# Fitting an antibody to a helical face of Ycf3

The target was a Clostridium protein annotated as photosystem I assembly protein Ycf3, and the sequence used may cover only one domain. The site was a largely helical surface mixing acidic, polar and aromatic side chains. The binder was an antibody Fv.

Target sequence: MDSELDKYKKMIAKNPKDPKINSWIGNYYKKNNDFIKALKYYKKAFEVDSYNHYYCKFIGDIYEKLGDLNKAQNYYKKAVNLENFEMDQGLTKYLDAIKDKPNDAKGYFLLGSYYERYKRYEKSLK

Starting heavy and light chains: VH: EVQLVQSGAEVKKPGASVKVSCKASGYTFTNYVMHWVRQAPGQGLEWIGGISPKFGAAKYRRKFQGRVTMTADTSTSTVYMELSSLRSEDTAVYYCTRTRFLDGDLTLLYWGQGTLVTVSS VL: DVQVTQSPSSLSASVGDRVTITCRSSQSLLDYKNPNSLSWYLHKPGKAPQLLIYGISNRASGVPDRFSGSGSGTDFTLTISSLQPEDFATYYCLQLAVLPYTFGQGTKVEIK

Structure prediction before any mutation:
């Protein structure tokens, strides 16, 4: 069914370099196991918004699926380095959420996700 | 209570360097990014850059890239901003300021008292 | 880079007046990671900036009810419903949706 892809193609025609739209197209191809096209569109998003660590992480995830663990590791390292503010801001966002709402599980789940990514970063430095 | 205490006023000649300190207390120093903002006379506020004390990583506004260096000393909970090749337009009050997420939205909540740097011949 | 532009650059007003200051971003902030991270600050000579509004519309702790923020995307407004003597200051918007973080040029509110 191509209706989702046709929608994104209409949106990208209007703004062909929009990193969000390119990332959504990447997600579509990833869901459909076309990892080469997913990689192409995630790289287009990262090219335009090169300070966005999520696009960098998405590229790493695709290389992991393709079995290129060296490139996956390099992109994960780059994602963590791009998180200089966003990783500390990610940490501070989750810590501040817990401070403000200590009975809400959301902050604790997000903090766990942060530390999982940090463990990958630490492994990549070895 | 969060407090940010900055070093005193500085007078410099063009071409010199200045290093402003910001001592933090009342929170876990390595958990928060510290930013620097300045205001030149008759001008508005301008973001210079920020540093993550946990990673020792800094990001600078492009116009300052190559002239500014931010460092953190975790043993003293102090952030430094060094600006080199000073020009008269670098005359400003320099503030350190710390991030806070409130309801999931990023802001700059805590501010140092400001440090006047005067660059004159 | 996303620029934010304030209007007016200055205004004169009397105690009790309703004051409206606008902030316009060069790009929709909805396109970025922190889409609601627009703040308003009060700044007086010799003092550090004081946070008034965070997240477009939320008053910071201790900020009086007369201050309110609104907007979305590219257009944002700070409103002071009844100006008080302590409100004569310069006001700034700040976008933290995306690096580099950028302030508006400021709006000076002066006594008439």
């Amino acid at each position: 069914m191509d209706s989702e892809l046709d929608k994104y193609k209409k949106m990208i025609a209007k703004n062909p370099k929009d990193p969000k739209i390119n990332s959504w197209i990447g997600n579509y191809y990833k869901k459909n196991n076309d990892f080469i096209k997913a990689l192409k569109y995630y790289k287009k998003a990262f090219e335009v918004d090169s300070y966005n660590h999520y696009y960098c992480k998405f590229i790493g995830d695709i290389y992991e699926k393709l079995g290129d663990l060296n490139k996956a590791q390099n992109y994960y390292k780059k994602a963590v380095n791009l998180e200089n503010f966003e990783m500390d801001q990610g940490l501070t966002k989750y810590l501040d959420a817990i401070k403000d709402k200590p009975n809400d599980a959301k902050g604790y789940f997000l903090l766990g996700s942060y530390y999982e990514r940090y463990k990958r970063y630490e492994k990549s430095l070895k | 209570e969060v407090q940010l205490v900055q070093s005193g006023a500085e007078v410099k000649k063009p071409g010199a360097s200045v290093k402003v300190s910001c001592k933090a207390s009342g929170y876990t120093f390595t958990n928060y990014v510290m930013h620097w903002v300045r205001q030149a006379p008759g001008q508005g506020l301008e973001w210079i850059g920020g540093i993550s004390p946990k990673f020792g990583a800094a990001k600078y506004r492009r116009k300052f890239q190559g002239r500014v260096t931010m460092t953190a000393d975790t043993s003293t909970s102090t952030v430094y901003m060094e600006l080199s090749s000073l020009r008269s337009e670098d005359t400003a009050v320099y503030y350190c300021t710390r991030t806070r997420f409130l309801d999931g939205d990023l802001t700059l909540l805590y501010w140092g008292q400001g440090t006047l740097v005067t660059v004159s011949s | 880079d996303v620029q934010v532009t304030q209007s007016p650059s200055s205004l004169s007003a009397s105690v009790g007046d309703r004051v409206t200051i606008t902030c316009r971003s060069s790009q929709s902030l909805l396109d970025y990671k922190n889409p609601n991270s627009l703040s308003w600050y009060l700044h007086k000579p010799g003092k550090a900036p004081q946070l008034l509004i965070y997240g477009i519309s939320n008053r910071a702790s201790g900020v009086p009810d007369r201050f309110s923020g609104s907007g979305s995307g590219t257009d944002f407004t700070l409103t002071i419903s009844s100006l008080q003597p302590e409100d004569f200051a310069t006001y700034y918007c700040l976008q933290l949706a995306v690096l580099p973080y950028t302030f508006g040029q400021g709006t000076k509110v002066e006594i008439k």

All structures and binding outcomes here were computational predictions, not measurements. Each step made one or more replacements in the parent, meaning the best design up to that point. Antibody residues are marked heavy or light, and numbering runs sequentially along each chain instead of following an antibody scheme.

## Charged side chains on the heavy loops

Under heavy R100H, the predicted affinity moved downward. In the parent, this CDR-H3 arginine lay against target D96 and formed salt bridges with target D96 and D100, despite the nearby positive charge of target K99. Histidine is shorter and mostly neutral, so it probably could not serve both acids. The variant had no reliable pose in which to check this, and arginine stayed.

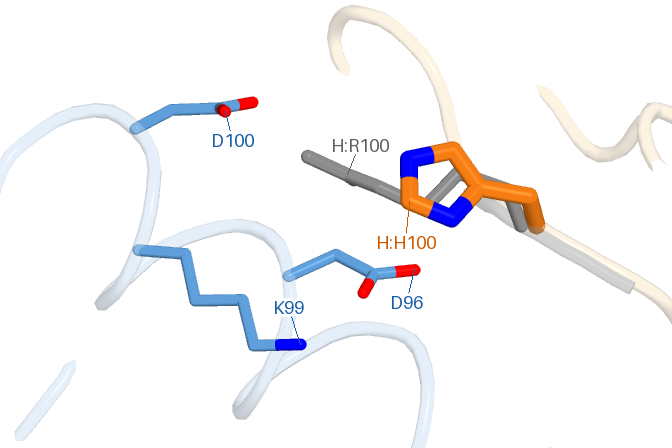
Heavy R100H is shown near target D96, K99 and D100, with the old side chain gray, the new one orange and target residues blue. Throughout, dashed lines are the polar contacts of just the one model drawn; the text follows the consensus of the predictions, so the two can differ.

Due to heavy K54R, the modelled interaction was reinforced. The CDR-H2 lysine had only grazed target D88, L91 and Y114. Arginine made a salt bridge with target D88 and rested against target Y118, although heavy S52 lost its packing on that aspartate. Since the charge was unchanged, the gain probably came from reach and shape. This variant became the parent.

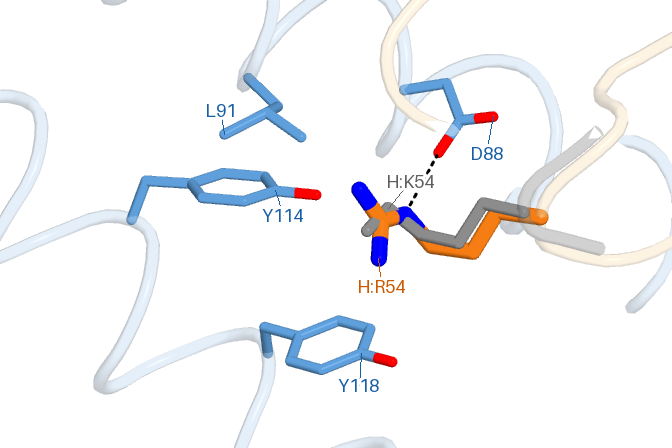
Heavy K54R is shown with target D88, L91, Y114 and Y118.

## Around target F85 and D88

With light L99F, predicted binding went up. Leucine and phenylalanine at this CDR-L3 position both touched target Y51 and F85, but a phenyl ring may have fitted those aromatic neighbours better. Elsewhere, heavy S52 gained packing against target F85 and D88, and heavy A57 against target F85, while light K33 lost its salt bridge to target E86. The replacement was carried forward.

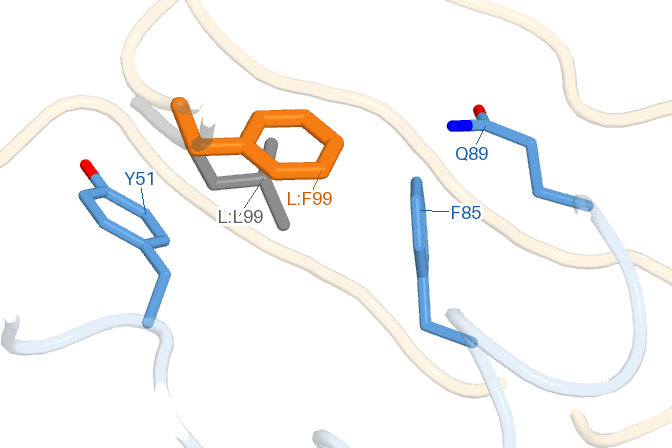
Light L99F is shown with target Y51, F85 and Q89.

Judged against the parent, heavy V33W/I51V conferred greatly diminished binding in the prediction. Heavy V33, in CDR-H1, had sat against target F85 and Q89. Tryptophan contacted target F85 and hydrogen-bonded to target D88, while heavy position 51 lost its faint touch on target F85. The antibody shifted, costing heavy S52 its packing and heavy A57 its contact with target N84. The bulky indole was a plausible cause, though neither replacement was tested alone. Both were dropped.

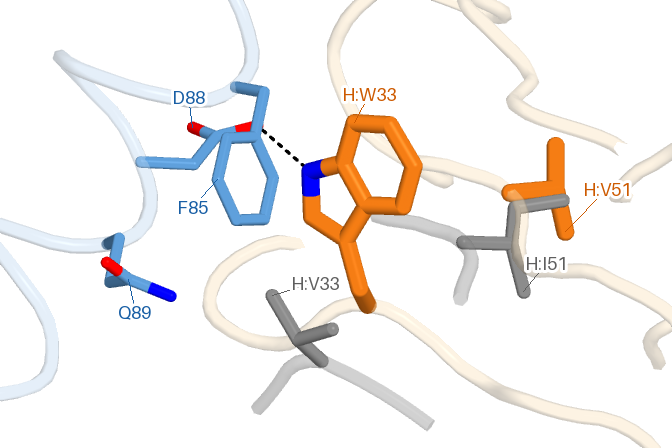
Heavy V33W/I51V is shown with target F85, D88 and Q89.

Heavy S52N made computed binding much weaker and was rejected. The CDR-H2 serine had nestled against target F85 and D88, hydrogen-bonding to the aspartate. Asparagine kept both neighbours but bonded to the backbone of target N84 instead, and heavy F55 lost contact with target D88. One hydrogen bond apparently could not stand in for another where a small hydroxyl had fitted closely.

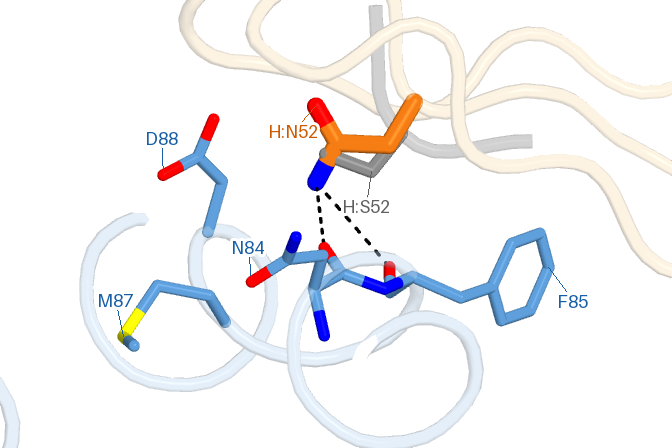
Heavy S52N is shown with target N84, F85, M87 and D88.

Under heavy S52P/light F99W, the expected affinity moved sharply downward. No trustworthy pose emerged, so the new contacts were unknown. Proline removed the hydroxyl that had bonded to target D88 and would have constrained the loop, while tryptophan may have been too large beside target Y51 and F85. Either could have been responsible, and the parent stood.

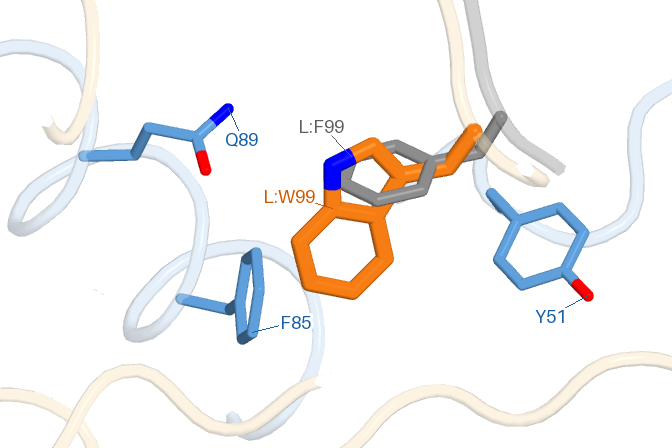
Light F99W is shown with target Y51, F85 and Q89, with the variant laid onto the parent's pose.

Due to heavy G50Y, the predicted interaction was severely undermined. This CDR-H2 glycine had only brushed target F85, and the tyrosine variant could not be placed with confidence. A sparse contact need not mean spare room: the ring may have crowded the interface or disturbed the loop. Glycine was retained.

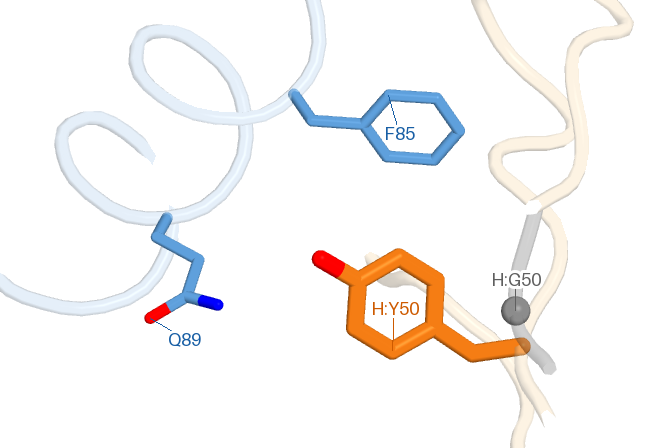
Heavy G50Y is shown with target F85 and Q89.

## CDR-H2 beside target Y118

With heavy I51V/R54H, modelled binding went up. Valine, like isoleucine, scarcely reached target F85. At heavy position 54, arginine's salt bridge to target D88 gave way to histidine's hydrogen bonds with target Y118 and E122, plus packing on that tyrosine. Heavy F55 also gained contacts with target Y121 and E122.

A compact ring that can both donate and accept hydrogen bonds seemed well suited to this helix, although a contribution from the valine could not be excluded. Both replacements entered the parent.

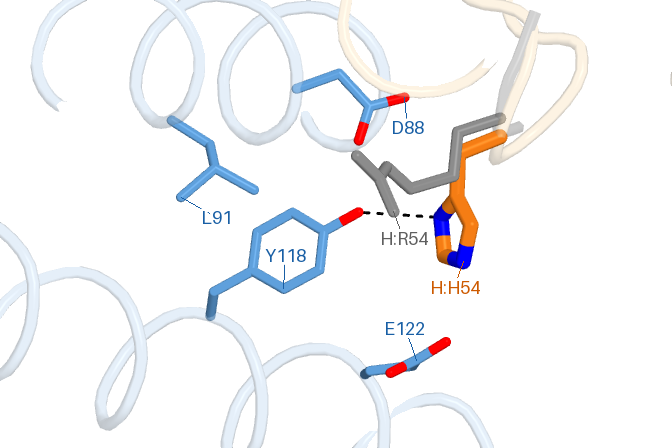
Heavy R54H is shown with target D88, L91, Y118 and E122.

## Along the target from N81 to D100

Judged against the parent, heavy V33Q/F101Y conferred improved predicted binding. Glutamine lay against target F85 and Q89, as valine had. In CDR-H3, tyrosine kept phenylalanine's packing on target Q89, T92, K93 and D96, along with the backbone hydrogen bond to that aspartate. Both replacements added polar groups, but the unchanged contacts did not explain the gain or show which mattered. The pair was carried forward.

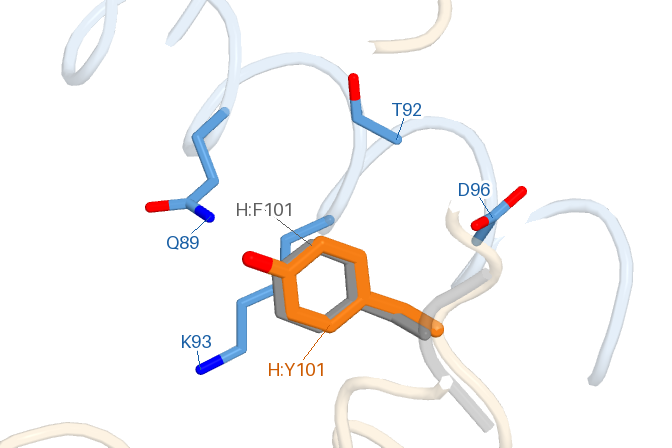
Heavy F101Y is shown with target Q89, T92, K93 and D96.

Heavy A57R/D103N made expected binding far weaker. The CDR-H2 alanine had fitted against target N81, N84 and F85, which arginine only skimmed. In CDR-H3, asparagine removed a close approach of like charges with target D100, but the backbone hydrogen bond to that residue went too.

Heavy A58 also lost its backbone hydrogen bond to target N81, and heavy K59 its salt bridge to target E86. Light Y32 gained contact with target D49, but like charges drew together: heavy R100 with target K99, and light D31 with target D18. The long arginine may have pushed CDR-H2 away, though the two effects could not be separated. Neither replacement was kept.

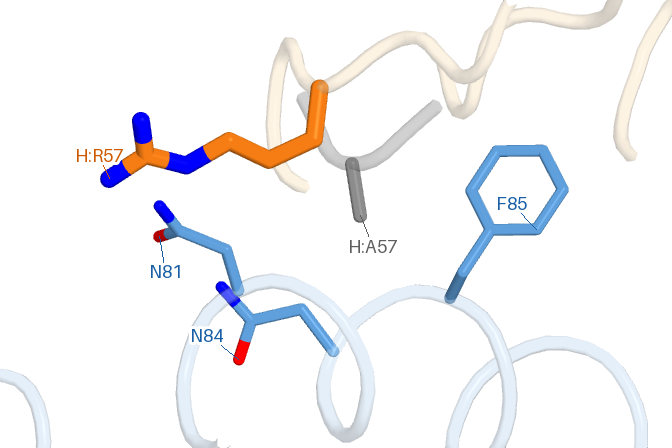
Heavy A57R is shown with target N81, N84 and F85.

Under heavy A57Y/Y101T, the computed affinity moved steeply downward, and no dependable pose was found. One replacement put a large ring where alanine had met target N81, N84 and F85. The other removed the ring that had spanned target Q89, T92, K93 and D96. Crowding, lost packing or both could have explained the drop, and the parent was unchanged.

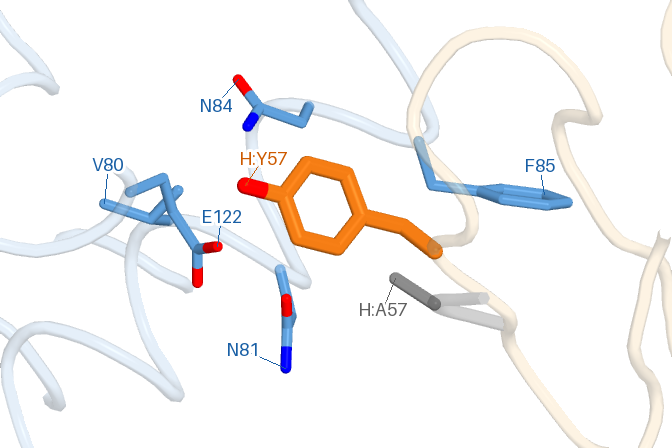
Heavy A57Y is shown with target V80, N81, N84, F85 and E122.

Due to heavy R100V, the modelled interaction was undermined. Arginine had paired with target D96 and D100, whereas valine made only glancing contact with the first and formed no salt bridge. Together with the histidine result, this suggested that the two acids called for a long, positive side chain. Arginine again stayed.

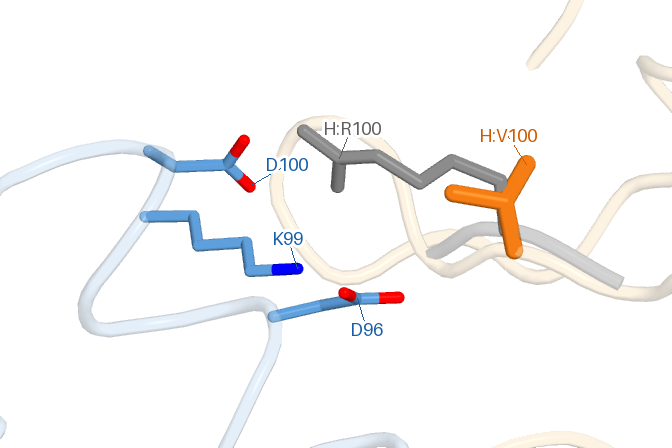
Heavy R100V is shown with target D96, K99 and D100.

## CDR-H1 and its neighbours

With heavy Q33I/S52L, predicted binding went down a long way, and the pose was too uncertain to read. Glutamine had touched target F85 and Q89, and serine had hydrogen-bonded to target D88. Leucine was larger and could not supply that bond, which fitted the earlier losses at heavy position 52, but isoleucine may have contributed as well. The pair was discarded.

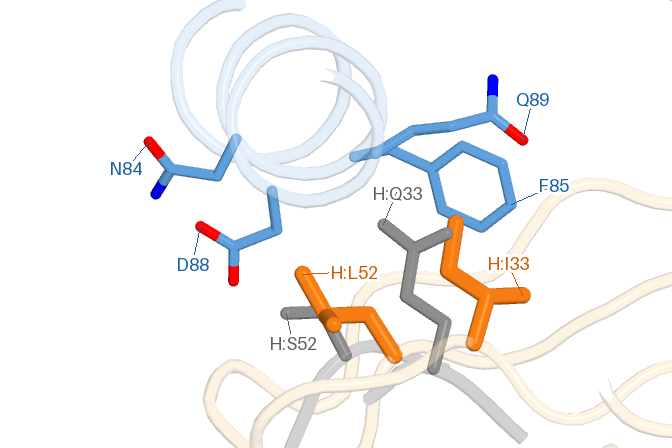
Heavy Q33I/S52L is shown with target N84, F85, D88 and Q89.

Judged against the parent, heavy Y32N conferred essentially no change in computed binding. Tyrosine had lain on target T92 and D96 and hydrogen-bonded to target D96 and K99. Asparagine kept the threonine contact and the bond to the aspartate, while heavy R98 came near the like charge of target K99. The ring appeared dispensable when those two contacts survived, but with no gain, tyrosine remained.

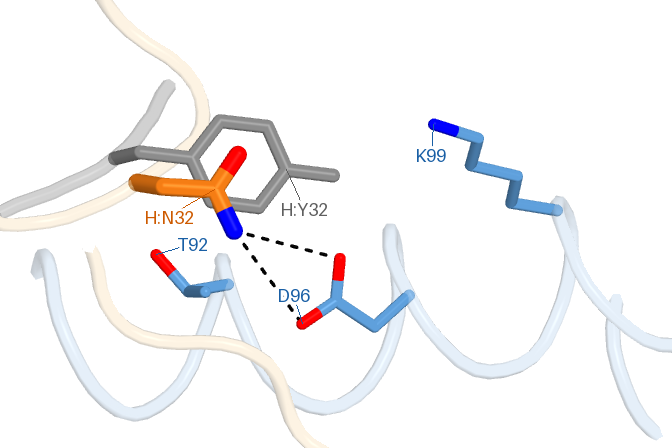
Heavy Y32N is shown with target T92, D96 and K99.

## The whole interface

The best design carried heavy V33Q/I51V/K54H/F101Y and light L99F. It was predicted to bind far better than the start, and its interface was modelled with confidence.

Final heavy and light chains: VH: EVQLVQSGAEVKKPGASVKVSCKASGYTFTNYQMHWVRQAPGQGLEWIGGVSPHFGAAKYRRKFQGRVTMTADTSTSTVYMELSSLRSEDTAVYYCTRTRYLDGDLTLLYWGQGTLVTVSS VL: DVQVTQSPSSLSASVGDRVTITCRSSQSLLDYKNPNSLSWYLHKPGKAPQLLIYGISNRASGVPDRFSGSGSGTDFTLTISSLQPEDFATYYCLQLAVFPYTFGQGTKVEIK

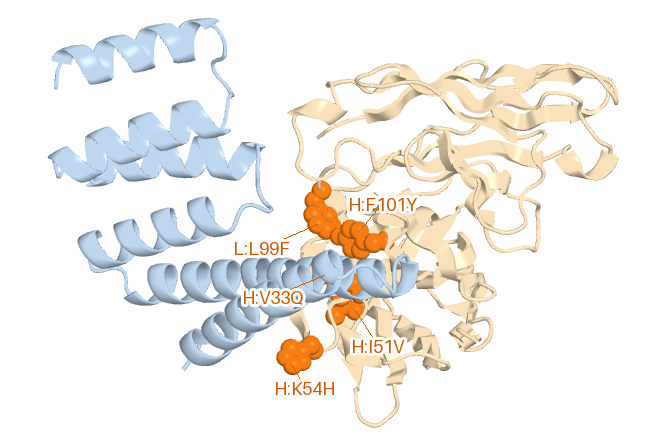
The final complex is shown with the target pale blue, the antibody pale orange and side chains that differ from the start as orange spheres.

The predictions favored a binder that surrounded target F85 with side chains of well-matched size. Small residues suited heavy positions 50, 52 and 57, with the hydroxyl of heavy S52 bonded to target D88. Heavy Q33 sat alongside, and the ring of light F99 met target Y51 and F85.

Around that centre, they favored the polar ring of heavy H54 toward target Y118 and E122, with heavy F55 against target Y118, Y121 and L125. They also favored an aromatic ring at heavy position 101 over target Q89, T92, K93 and D96, and the long, positive heavy R100 for target D96 and D100. Heavy position 32 accepted either tyrosine or asparagine.

The clearest things to avoid, each tested alone, were a large ring at heavy position 50, an amide in place of heavy S52, and a shorter, uncharged residue at heavy position 100. Bulky residues at heavy positions 33 and 57 and loss of the ring at heavy position 101 were also disfavored in the predictions, though that evidence came only from paired replacements.